# Reading an antibody interface on a NosD beta-helix domain, mutation by mutation

The target is a bacterial periplasmic copper-binding protein NosD beta helix domain-containing protein.

Target sequence: MNLLRNSVDNQADGIHLDDVTCPGGSASCVVNGNASHHNFSLPIPCHGITLNGTTGYTLTRNVTFNNGENGFENAGIYLVNGATGNTITNNDSSNNLGFGIAASGIGTSGNNIVNNVALFNTSIPGVYADLGEVSGAGPNTWNDNNTCQTETGTVPPGVCNPGEG

Starting antibody, heavy and light variable domains: VH: QVQLQQWGAGLLKPSETLSLTCAVYGVSISYSLWYWIRQPPGKGLEWIGEILGSGNTDYNPSLKSRVTISVDTSKNQFSLKLSSVTAADTAVYYCAREVKIKGKPYGASYLIWGQGTMVTVSS VL: DIQMTQSPSSLSASVGDRVTITCRASQSIDSVLNWYQQKPGKAPKLLIYAASTLKSGVPSRFSGSGSGTDFTLTISSLQPEDFATYYCQQSLFRPWTFGQGTKLEIK

The two are predicted to dock like this:
């Protein structure tokens, strides 16, 4: 299943994939070129794109910004609930009131987060960050080609590359 | 600085396959987004397709049945094939690189272009 | 797909004139709009990104404005080297789309 070139704003939750598994080997399973922004849901967390138990998807060329409300565990891109084997690459997840890109919960592992931009996220420094691996998530692969300033949880130190101006 | 150099045969007969290559200098082709765009003589710019350095592609629906874009990471190159050409495919063909803007507005990008290759399909 | 409509499609002007070219998007693209200059036989060259930010090395007589659906490129005092075709391009939604171009000719 492919989600191509959607624009989502002012929703209680952005783009959401629940318990979908990409058929191995032959199918293109992509969330590509979507914009998800200015989404919020009082008084609960709101995310730009959520992978909830999702397996084997590629998220690329998506833009997620200005999602969520202060104090909540919001994310531009959020992997949760055993999401595994997904590739998050060439996205821009910035200015979200929480995480830029986060993996959360036991079993959320084996995902690759590479070559993304995640800047100016967080509403509570030290609790949220541009990149987060929290609540027992991991291991996931976070490479040093991500442009970000902050990381938290079990994201390896030094993966944020501030990039060239 | 990043530079794109492109080449391929510039004169084709109808039904032949157009084949162009773009070499990338100054940056690894991996994890970046790479474009093919064409411009018929005296006309505007038309997106053909794009490829991530990982091999994932997205094609213009009007051309999708005839287009293949490929990446060769060992040579730091990507390529375009367009099958079954006709005179309507006569154009200057450009390769291009996405450059992401890091800041406001979020998600913004622009293109850095190769020099272009004129491809003429004889009638 | 987002349709980008430029006006005018062609324009004649004299050196020293103030020139304004407009670009309209079929739906809001925030400020995620680029302007390119293209001379005959050459690839497009970026002038302005993010609607109003001049690319390094671009003369200050070029300026851009707008947000949402309506955008303007202005050349405050036209120079001989400015005769070219100008394209707007949105880069918020994929596929990225270009305006049809505005050809600026010497009068």

Structures and outcomes alike are computed here; nothing was measured at the bench. Residues are numbered sequentially along each chain shown, not by an antibody scheme.

## Where three loops meet the target

Q: The first variant combines heavy-chain N56Y and G107N with light-chain R94T. In the starting design, heavy-chain Asn56 hydrogen-bonds to target Arg61, and the backbone of heavy-chain Gly107 hydrogen-bonds to target Asp92. Light-chain Arg94 lies against target Arg5, Gly33 and Arg61, with its positive charge close to that of Arg61. What happens when all three change?

A: The variant is predicted to be strongly deleterious, so the starting design remains the working design. The model no longer places the binder reliably, so no new contacts can be read. Removing the like charge near Arg61 does not rescue the combination, and the three effects cannot be separated.

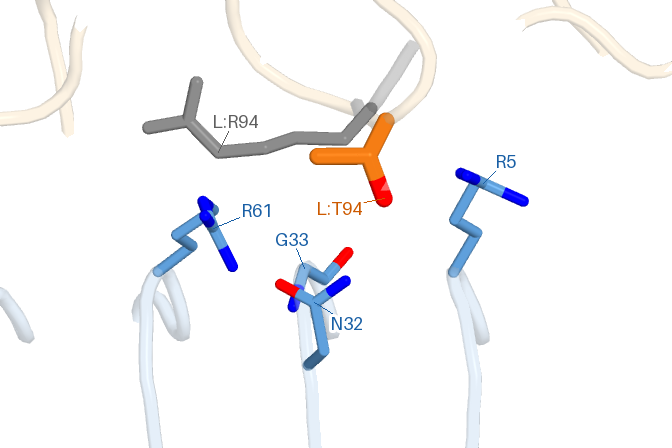
Light-chain R94T (old side chain gray, new one orange) laid onto the earlier design's pose, with target Arg5, Asn32, Gly33 and Arg61 in blue. The close-ups each come from a single predicted structure, whose polar contacts are dashed; the description keeps to bonds found in a majority of the models.

## The CDR-H3 tip at Phe65

Q: Heavy-chain Tyr106 sits against target Phe65, Ser94, Asn95 and Phe120, while heavy-chain Ser32 has no steady target contact. How does a variant with heavy-chain S32D and Y106L compare?

A: It is predicted to be neutral, and the working design stays. Leu106 keeps the contact with Phe65, and its backbone hydrogen-bonds to Asp92; Asp32 still finds no steady partner. Leucine is smaller than tyrosine but nonpolar, which probably suits Phe65 well enough to offset the lost contacts.

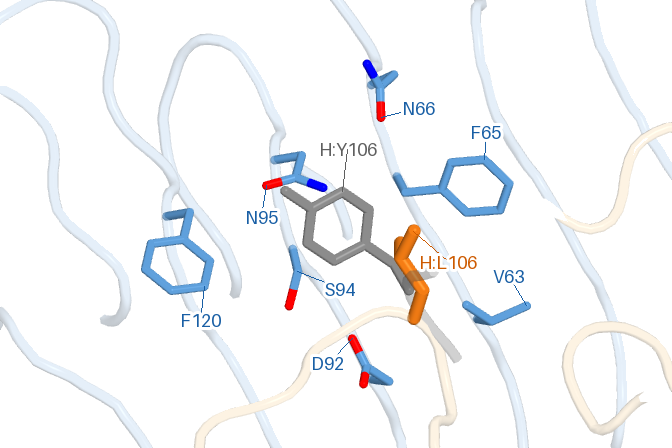
Heavy-chain Y106L beside target Val63, Phe65, Asn66, Asp92, Ser94, Asn95 and Phe120.

Q: Heavy-chain Y106Q tests the same position alone. Can a polar, non-aromatic side chain replace the tyrosine against Phe65, Ser94, Asn95 and Phe120?

A: A large predicted loss follows, and the mutation is not carried forward. The binding pose becomes unreliable, so glutamine's own contacts are unknown. A likely reason is that glutamine offers Phe65 and Phe120 a poorer nonpolar surface than tyrosine or leucine.

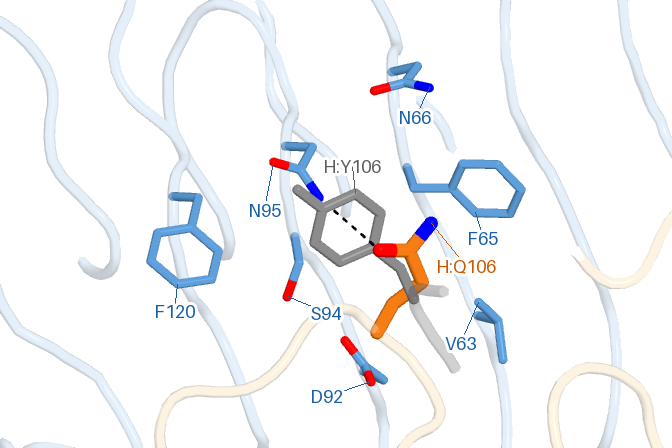
Heavy-chain Y106Q beside target Val63, Phe65, Asn66, Asp92, Ser94, Asn95 and Phe120.

Q: Next come heavy-chain K102Y, Y106E and G107K together. Lys102 hydrogen-bonds to target Thr147 and lies against it, Tyr106 covers the Phe65 and Phe120 region, and the Gly107 backbone bonds to Asp92. Does this rebuilt loop hold?

A: The variant is a far poorer predicted binder, and the working design is unchanged. Again the model gives no dependable placement. Putting a charged glutamate where tyrosine met two phenylalanines may contribute, but no single mutation can be blamed.

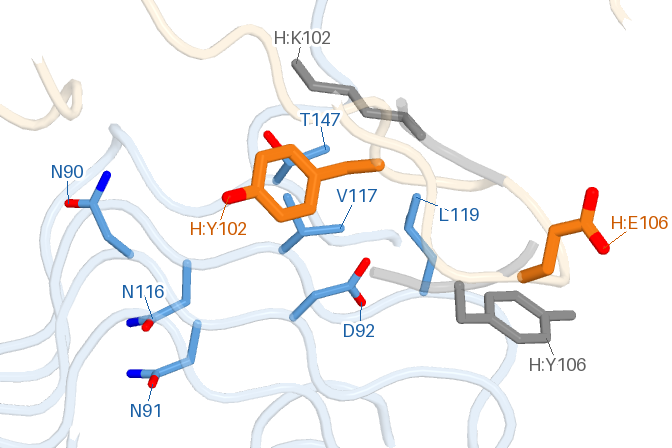
Heavy-chain K102Y and Y106E laid onto the earlier design's pose, with target Asn90, Asn91, Asp92, Asn116, Val117, Leu119 and Thr147.

## CDR-H2 and the first part of CDR-H3

Q: This variant pairs heavy-chain T57E with I101P. Thr57 has no steady target contact, and Ile101 only grazes target Asp92. Do changes at such quiet positions matter?

A: The pair is predicted to be beneficial and becomes the working design. Glu57 now lightly touches Arg61, where opposite charges may help, and Pro101 grazes target Glu164. Heavy-chain Lys100 gains contact with target Val117, but Asp58, Lys102 and Tyr106 each lose a contact. The contacts alone do not fully explain the gain, nor do they divide it between the two mutations.

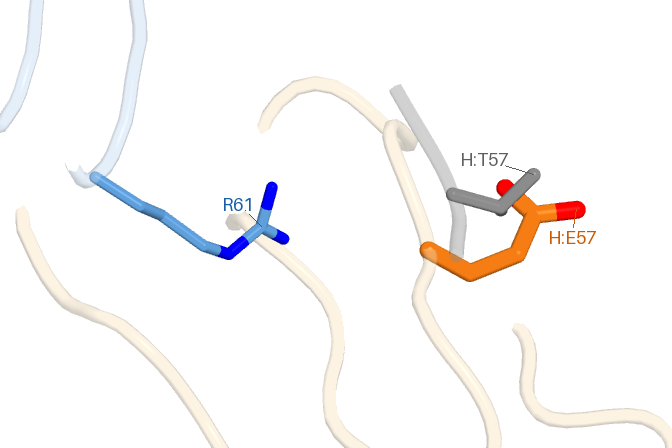
Heavy-chain T57E near target Arg61.

## CDR-H3 against Phe120

Q: Heavy-chain K104S and P105E are made together. Lys104 lightly touches target Leu119 and Phe120, and Pro105 rests on Phe120. What does a more polar pair do here?

A: The modelled interaction gets much weaker, and both mutations are dropped. The binder settles in a different pose, with Ser104 near target Asn66 and Glu105 near His38 and Asn66, all only lightly touched. Serine and glutamate probably suit the nonpolar Phe120 less well than the residues they replace.

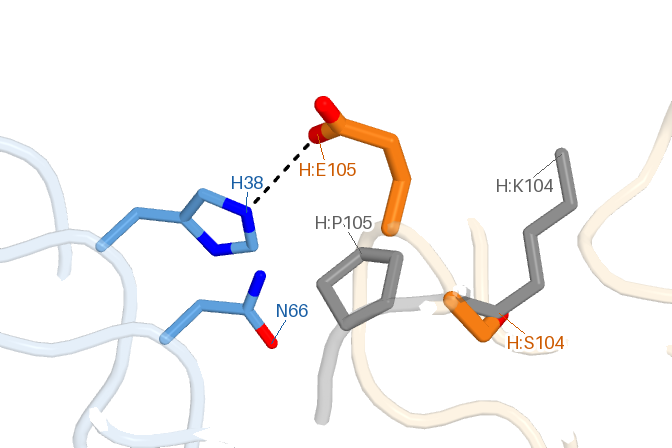
Heavy-chain K104S and P105E near target His38 and Asn66, with the old binder laid onto the new pose.

Q: Another variant joins heavy-chain G103A and Y106F with light-chain P95T. Gly103 makes slight contact with target Leu119, Phe120 and Pro162; Tyr106 now covers Phe65, Ser94 and Asn95; light-chain Pro95 brushes Arg5. Is the tyrosine's hydroxyl essential?

A: Apparently not in this setting: the combination is predicted to be neutral, and the working design stands. Phe106 keeps only Phe65, while light-chain Thr95 gains a hydrogen bond to Arg5 and heavy-chain Asp58 regains one to Asn32. These gains may balance the contacts lost at position 106.

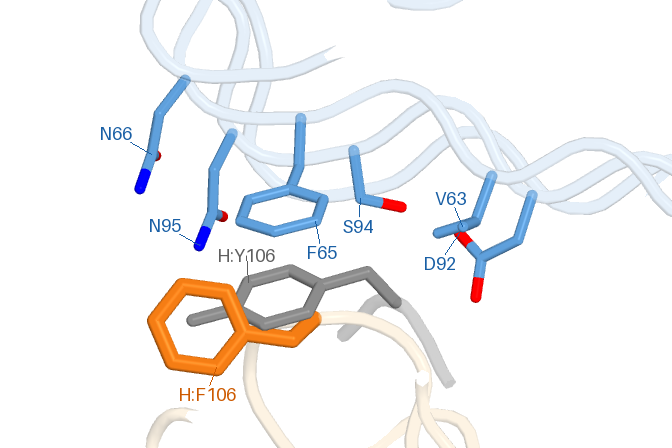
Heavy-chain Y106F beside target Val63, Phe65, Asn66, Asp92, Ser94 and Asn95.

## CDR-H1 and the Glu164 edge

Q: Heavy-chain Y31W, S32T and Y110D come next. Tyr31 hydrogen-bonds to target Asn115 through its backbone, hydrogen-bonds to Asp144, and lies against Asp144 and Asn145. Ser32 grazes Asn115, and Tyr110 has no steady target contact. Can a larger aromatic take over at position 31?

A: Not in this combination, which shows a large predicted loss and is set aside. Trp31 keeps the backbone bond to Asn115 and meets target Val114, but loses Asp144 and Asn145. Tryptophan lacks tyrosine's hydroxyl, which may matter beside these polar residues, although the share due to Y110D is unknown.

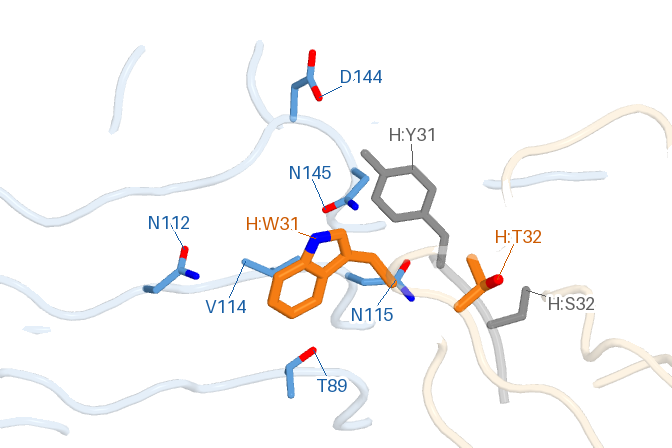
Heavy-chain Y31W and S32T near target Thr89, Asn112, Val114, Asn115, Asp144 and Asn145.

Q: Heavy-chain R97L is combined with K102R. Arg97 forms a salt bridge with target Glu164; Lys102 touches Gly163 and Glu164 and shares a backbone-to-backbone hydrogen bond with Glu164. What if one positive charge goes and the other changes shape?

A: The variant is a poorer predicted binder, so the working design is kept. Leu97 has no steady target contact, and Arg102 shifts to target Asn161 and Gly163, leaving Glu164. Losing the charge pairing with Glu164 is a plausible cause, though the two mutations are not isolated.

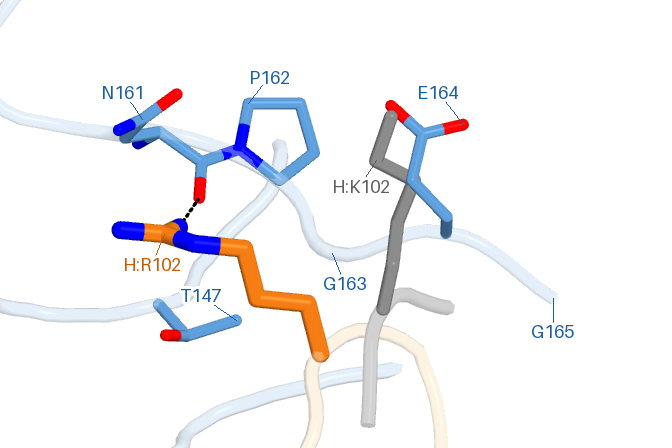
Heavy-chain K102R near target Thr147, Asn161, Pro162, Gly163, Glu164 and Gly165.

## Back to Arg61 and Asp92

Q: Heavy-chain Asn56 hydrogen-bonds to Arg61 through both backbone and side chain, and Pro101 grazes Glu164. How do N56R and P101V fare together?

A: They bring a large predicted loss and are not retained. No trustworthy pose remains to show new contacts. Arginine is bulkier than asparagine and carries the same charge as Arg61, so crowding or repulsion may contribute; tyrosine at position 56, also bulky, was part of an earlier losing variant.

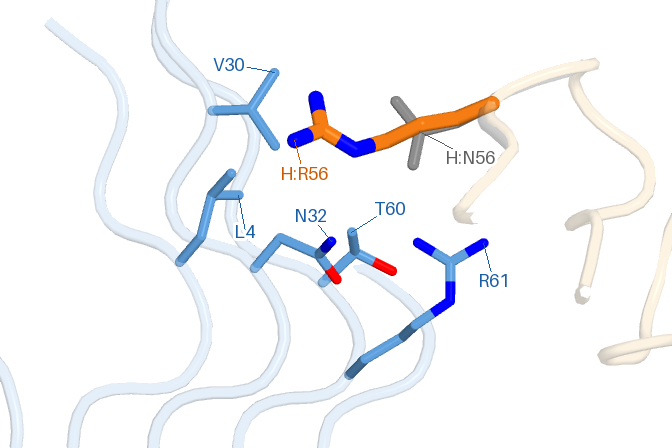
Heavy-chain N56R laid onto the earlier design's pose, with target Leu4, Val30, Asn32, Thr60 and Arg61.

Q: Heavy-chain G107L is tested alone. Gly107 has no side chain to offer, only its backbone hydrogen bond to Asp92. Is a nonpolar side chain useful here?

A: Yes, a predicted gain results, and G107L joins the working design. Leu107 lies against Phe65 and Asp92, replacing the backbone bond. Lys100, Lys102 and Lys104 also gain contacts with Asn90, Thr147 and Phe120 respectively, while Tyr106 gives up Phe65. Nonpolar contact between leucine and Phe65 is the likely benefit.

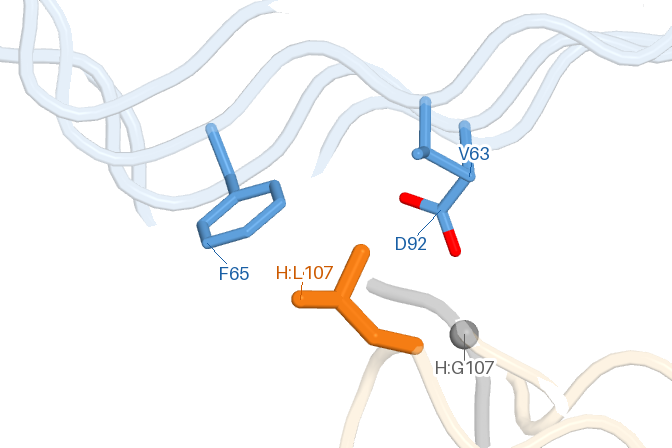
Heavy-chain G107L beside target Val63, Phe65 and Asp92.

## CDR-H2 charges and the light-chain edge

Q: Heavy-chain E50D and P101Y are joined by light-chain D30E. Glu50 forms a salt bridge with Arg61 and lies against it, Pro101 grazes Val117, and light-chain Asp30 lightly touches His38 and Phe65. Where does this leave the interface?

A: The modelled interaction gets stronger, and all three mutations are carried forward. Asp50 keeps the salt bridge, Tyr101 lightly meets Glu164 and Gly165, and light-chain Glu30 makes firmer contact with Phe65. Glutamate's extra length may help it reach that ring, but the gain belongs to the set.

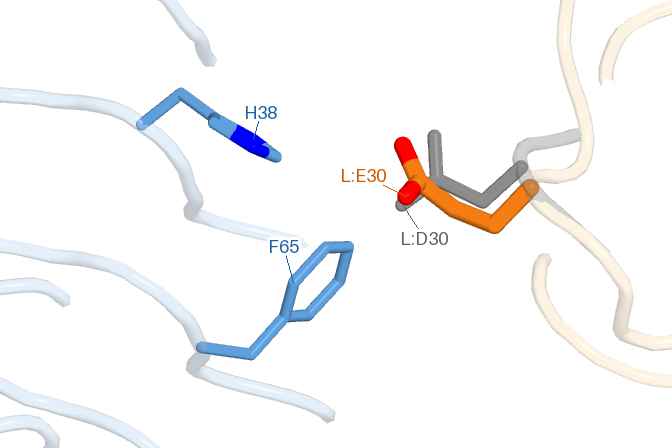
Light-chain D30E near target His38 and Phe65.

Q: Heavy-chain D50V then isolates position 50, whose aspartate forms the salt bridge with Arg61. Can a nonpolar side chain stand in?

A: D50V is predicted to be severely deleterious, and Asp50 stays. The pose is too uncertain to assign contacts to Val50. Valine cannot pair with Arg61's positive charge, which is the likeliest reason.

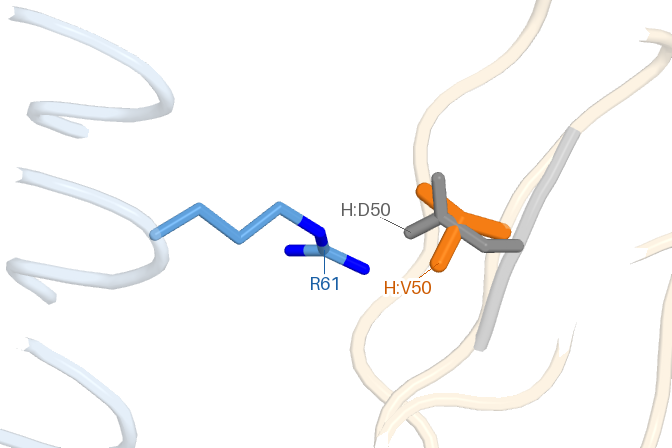
Heavy-chain D50V laid onto the earlier design's pose, near target Arg61.

Q: Heavy-chain D58I is also a lone mutation. Asp58 has a salt bridge with Arg5, a hydrogen bond to Asn32 and contact with Arg61. Does this acid matter too?

A: The prediction is a loss, though not as large as at position 50, and the working design is unchanged. Ile58 touches only Asn32. An uncharged side chain leaves Arg5 without its partner, which probably explains the drop.

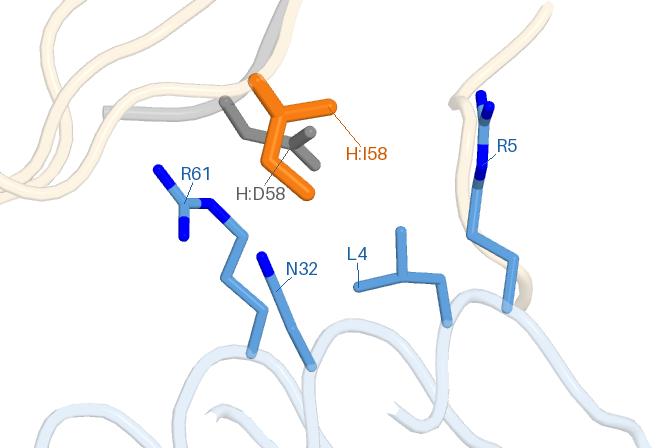
Heavy-chain D58I near target Leu4, Arg5, Asn32 and Arg61.

## CDR-H3 between Asn66 and Phe120

Q: Heavy-chain K104M and Y106N go in together. Lys104 lies against Phe120; Tyr106 hydrogen-bonds to Asn66 and Asn95 and also touches Ser94 and Phe120. Is that tyrosine still needed with Leu107 beside it?

A: The variant is predicted to be neutral and is not carried forward. Met104 keeps Phe120, while Asn106 has no steady contact. Light-chain Leu92 gains Val63, and Lys102 loses Val117. Leu107's hold on Phe65 may make position 106 more forgiving, though the contacts do not settle it.

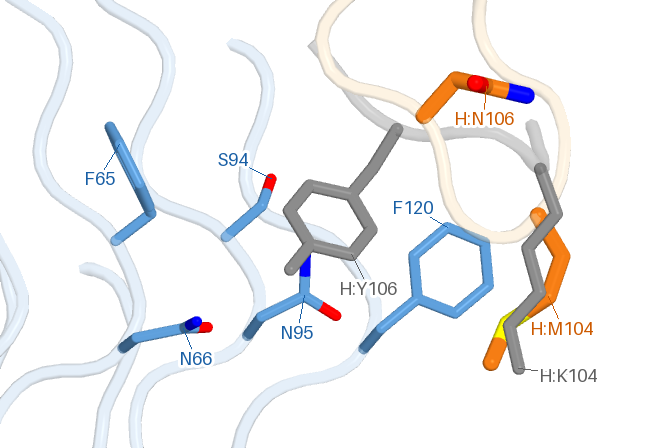
Heavy-chain K104M and Y106N near target Phe65, Asn66, Ser94, Asn95 and Phe120.

## The best design overall

The best predicted design is the one carrying heavy-chain E50D, T57E, I101Y and G107L with light-chain D30E. It is predicted to bind far better than the starting antibody.

Final design: VH: QVQLQQWGAGLLKPSETLSLTCAVYGVSISYSLWYWIRQPPGKGLEWIGDILGSGNEDYNPSLKSRVTISVDTSKNQFSLKLSSVTAADTAVYYCAREVKYKGKPYLASYLIWGQGTMVTVSS VL: DIQMTQSPSSLSASVGDRVTITCRASQSIESVLNWYQQKPGKAPKLLIYAASTLKSGVPSRFSGSGSGTDFTLTISSLQPEDFATYYCQQSLFRPWTFGQGTKLEIK

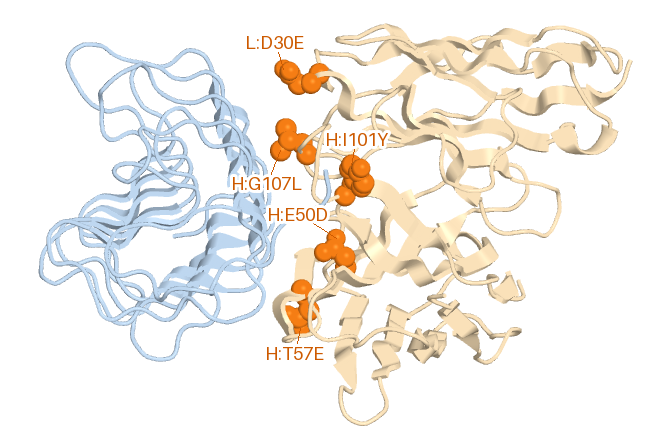
The whole final complex, with the target pale blue, the binder pale orange and the side chains that differ from the start shown as orange spheres.

## What this target wants from a binder

The predictions favor acids facing the target's arginines. Heavy-chain position 50 needs a negative charge for Arg61: glutamate and aspartate both serve, while valine does not. Aspartate at position 58 suits Arg5 and Asn32. At position 56, compact asparagine looks best kept; tyrosine and arginine appear only in losing combinations.

Phe65 favors nonpolar contact, most clearly from leucine at heavy-chain position 107. Position 106 accepts tyrosine, and leucine or phenylalanine in neutral combinations. Glutamine fails there alone, yet asparagine is tolerated once Leu107 and Met104 are present, so context matters. Near Phe120, lysine or methionine at position 104 works, whereas the serine and glutamate pair at 104 and 105 is best avoided.

At the edges, Tyr31 suits Asn115, Asp144 and Asn145, and positive charge near Glu164 seems worth keeping, though both lessons rest on combined mutations. The same caution covers the helpful changes at positions 57 and 101 and at light-chain position 30.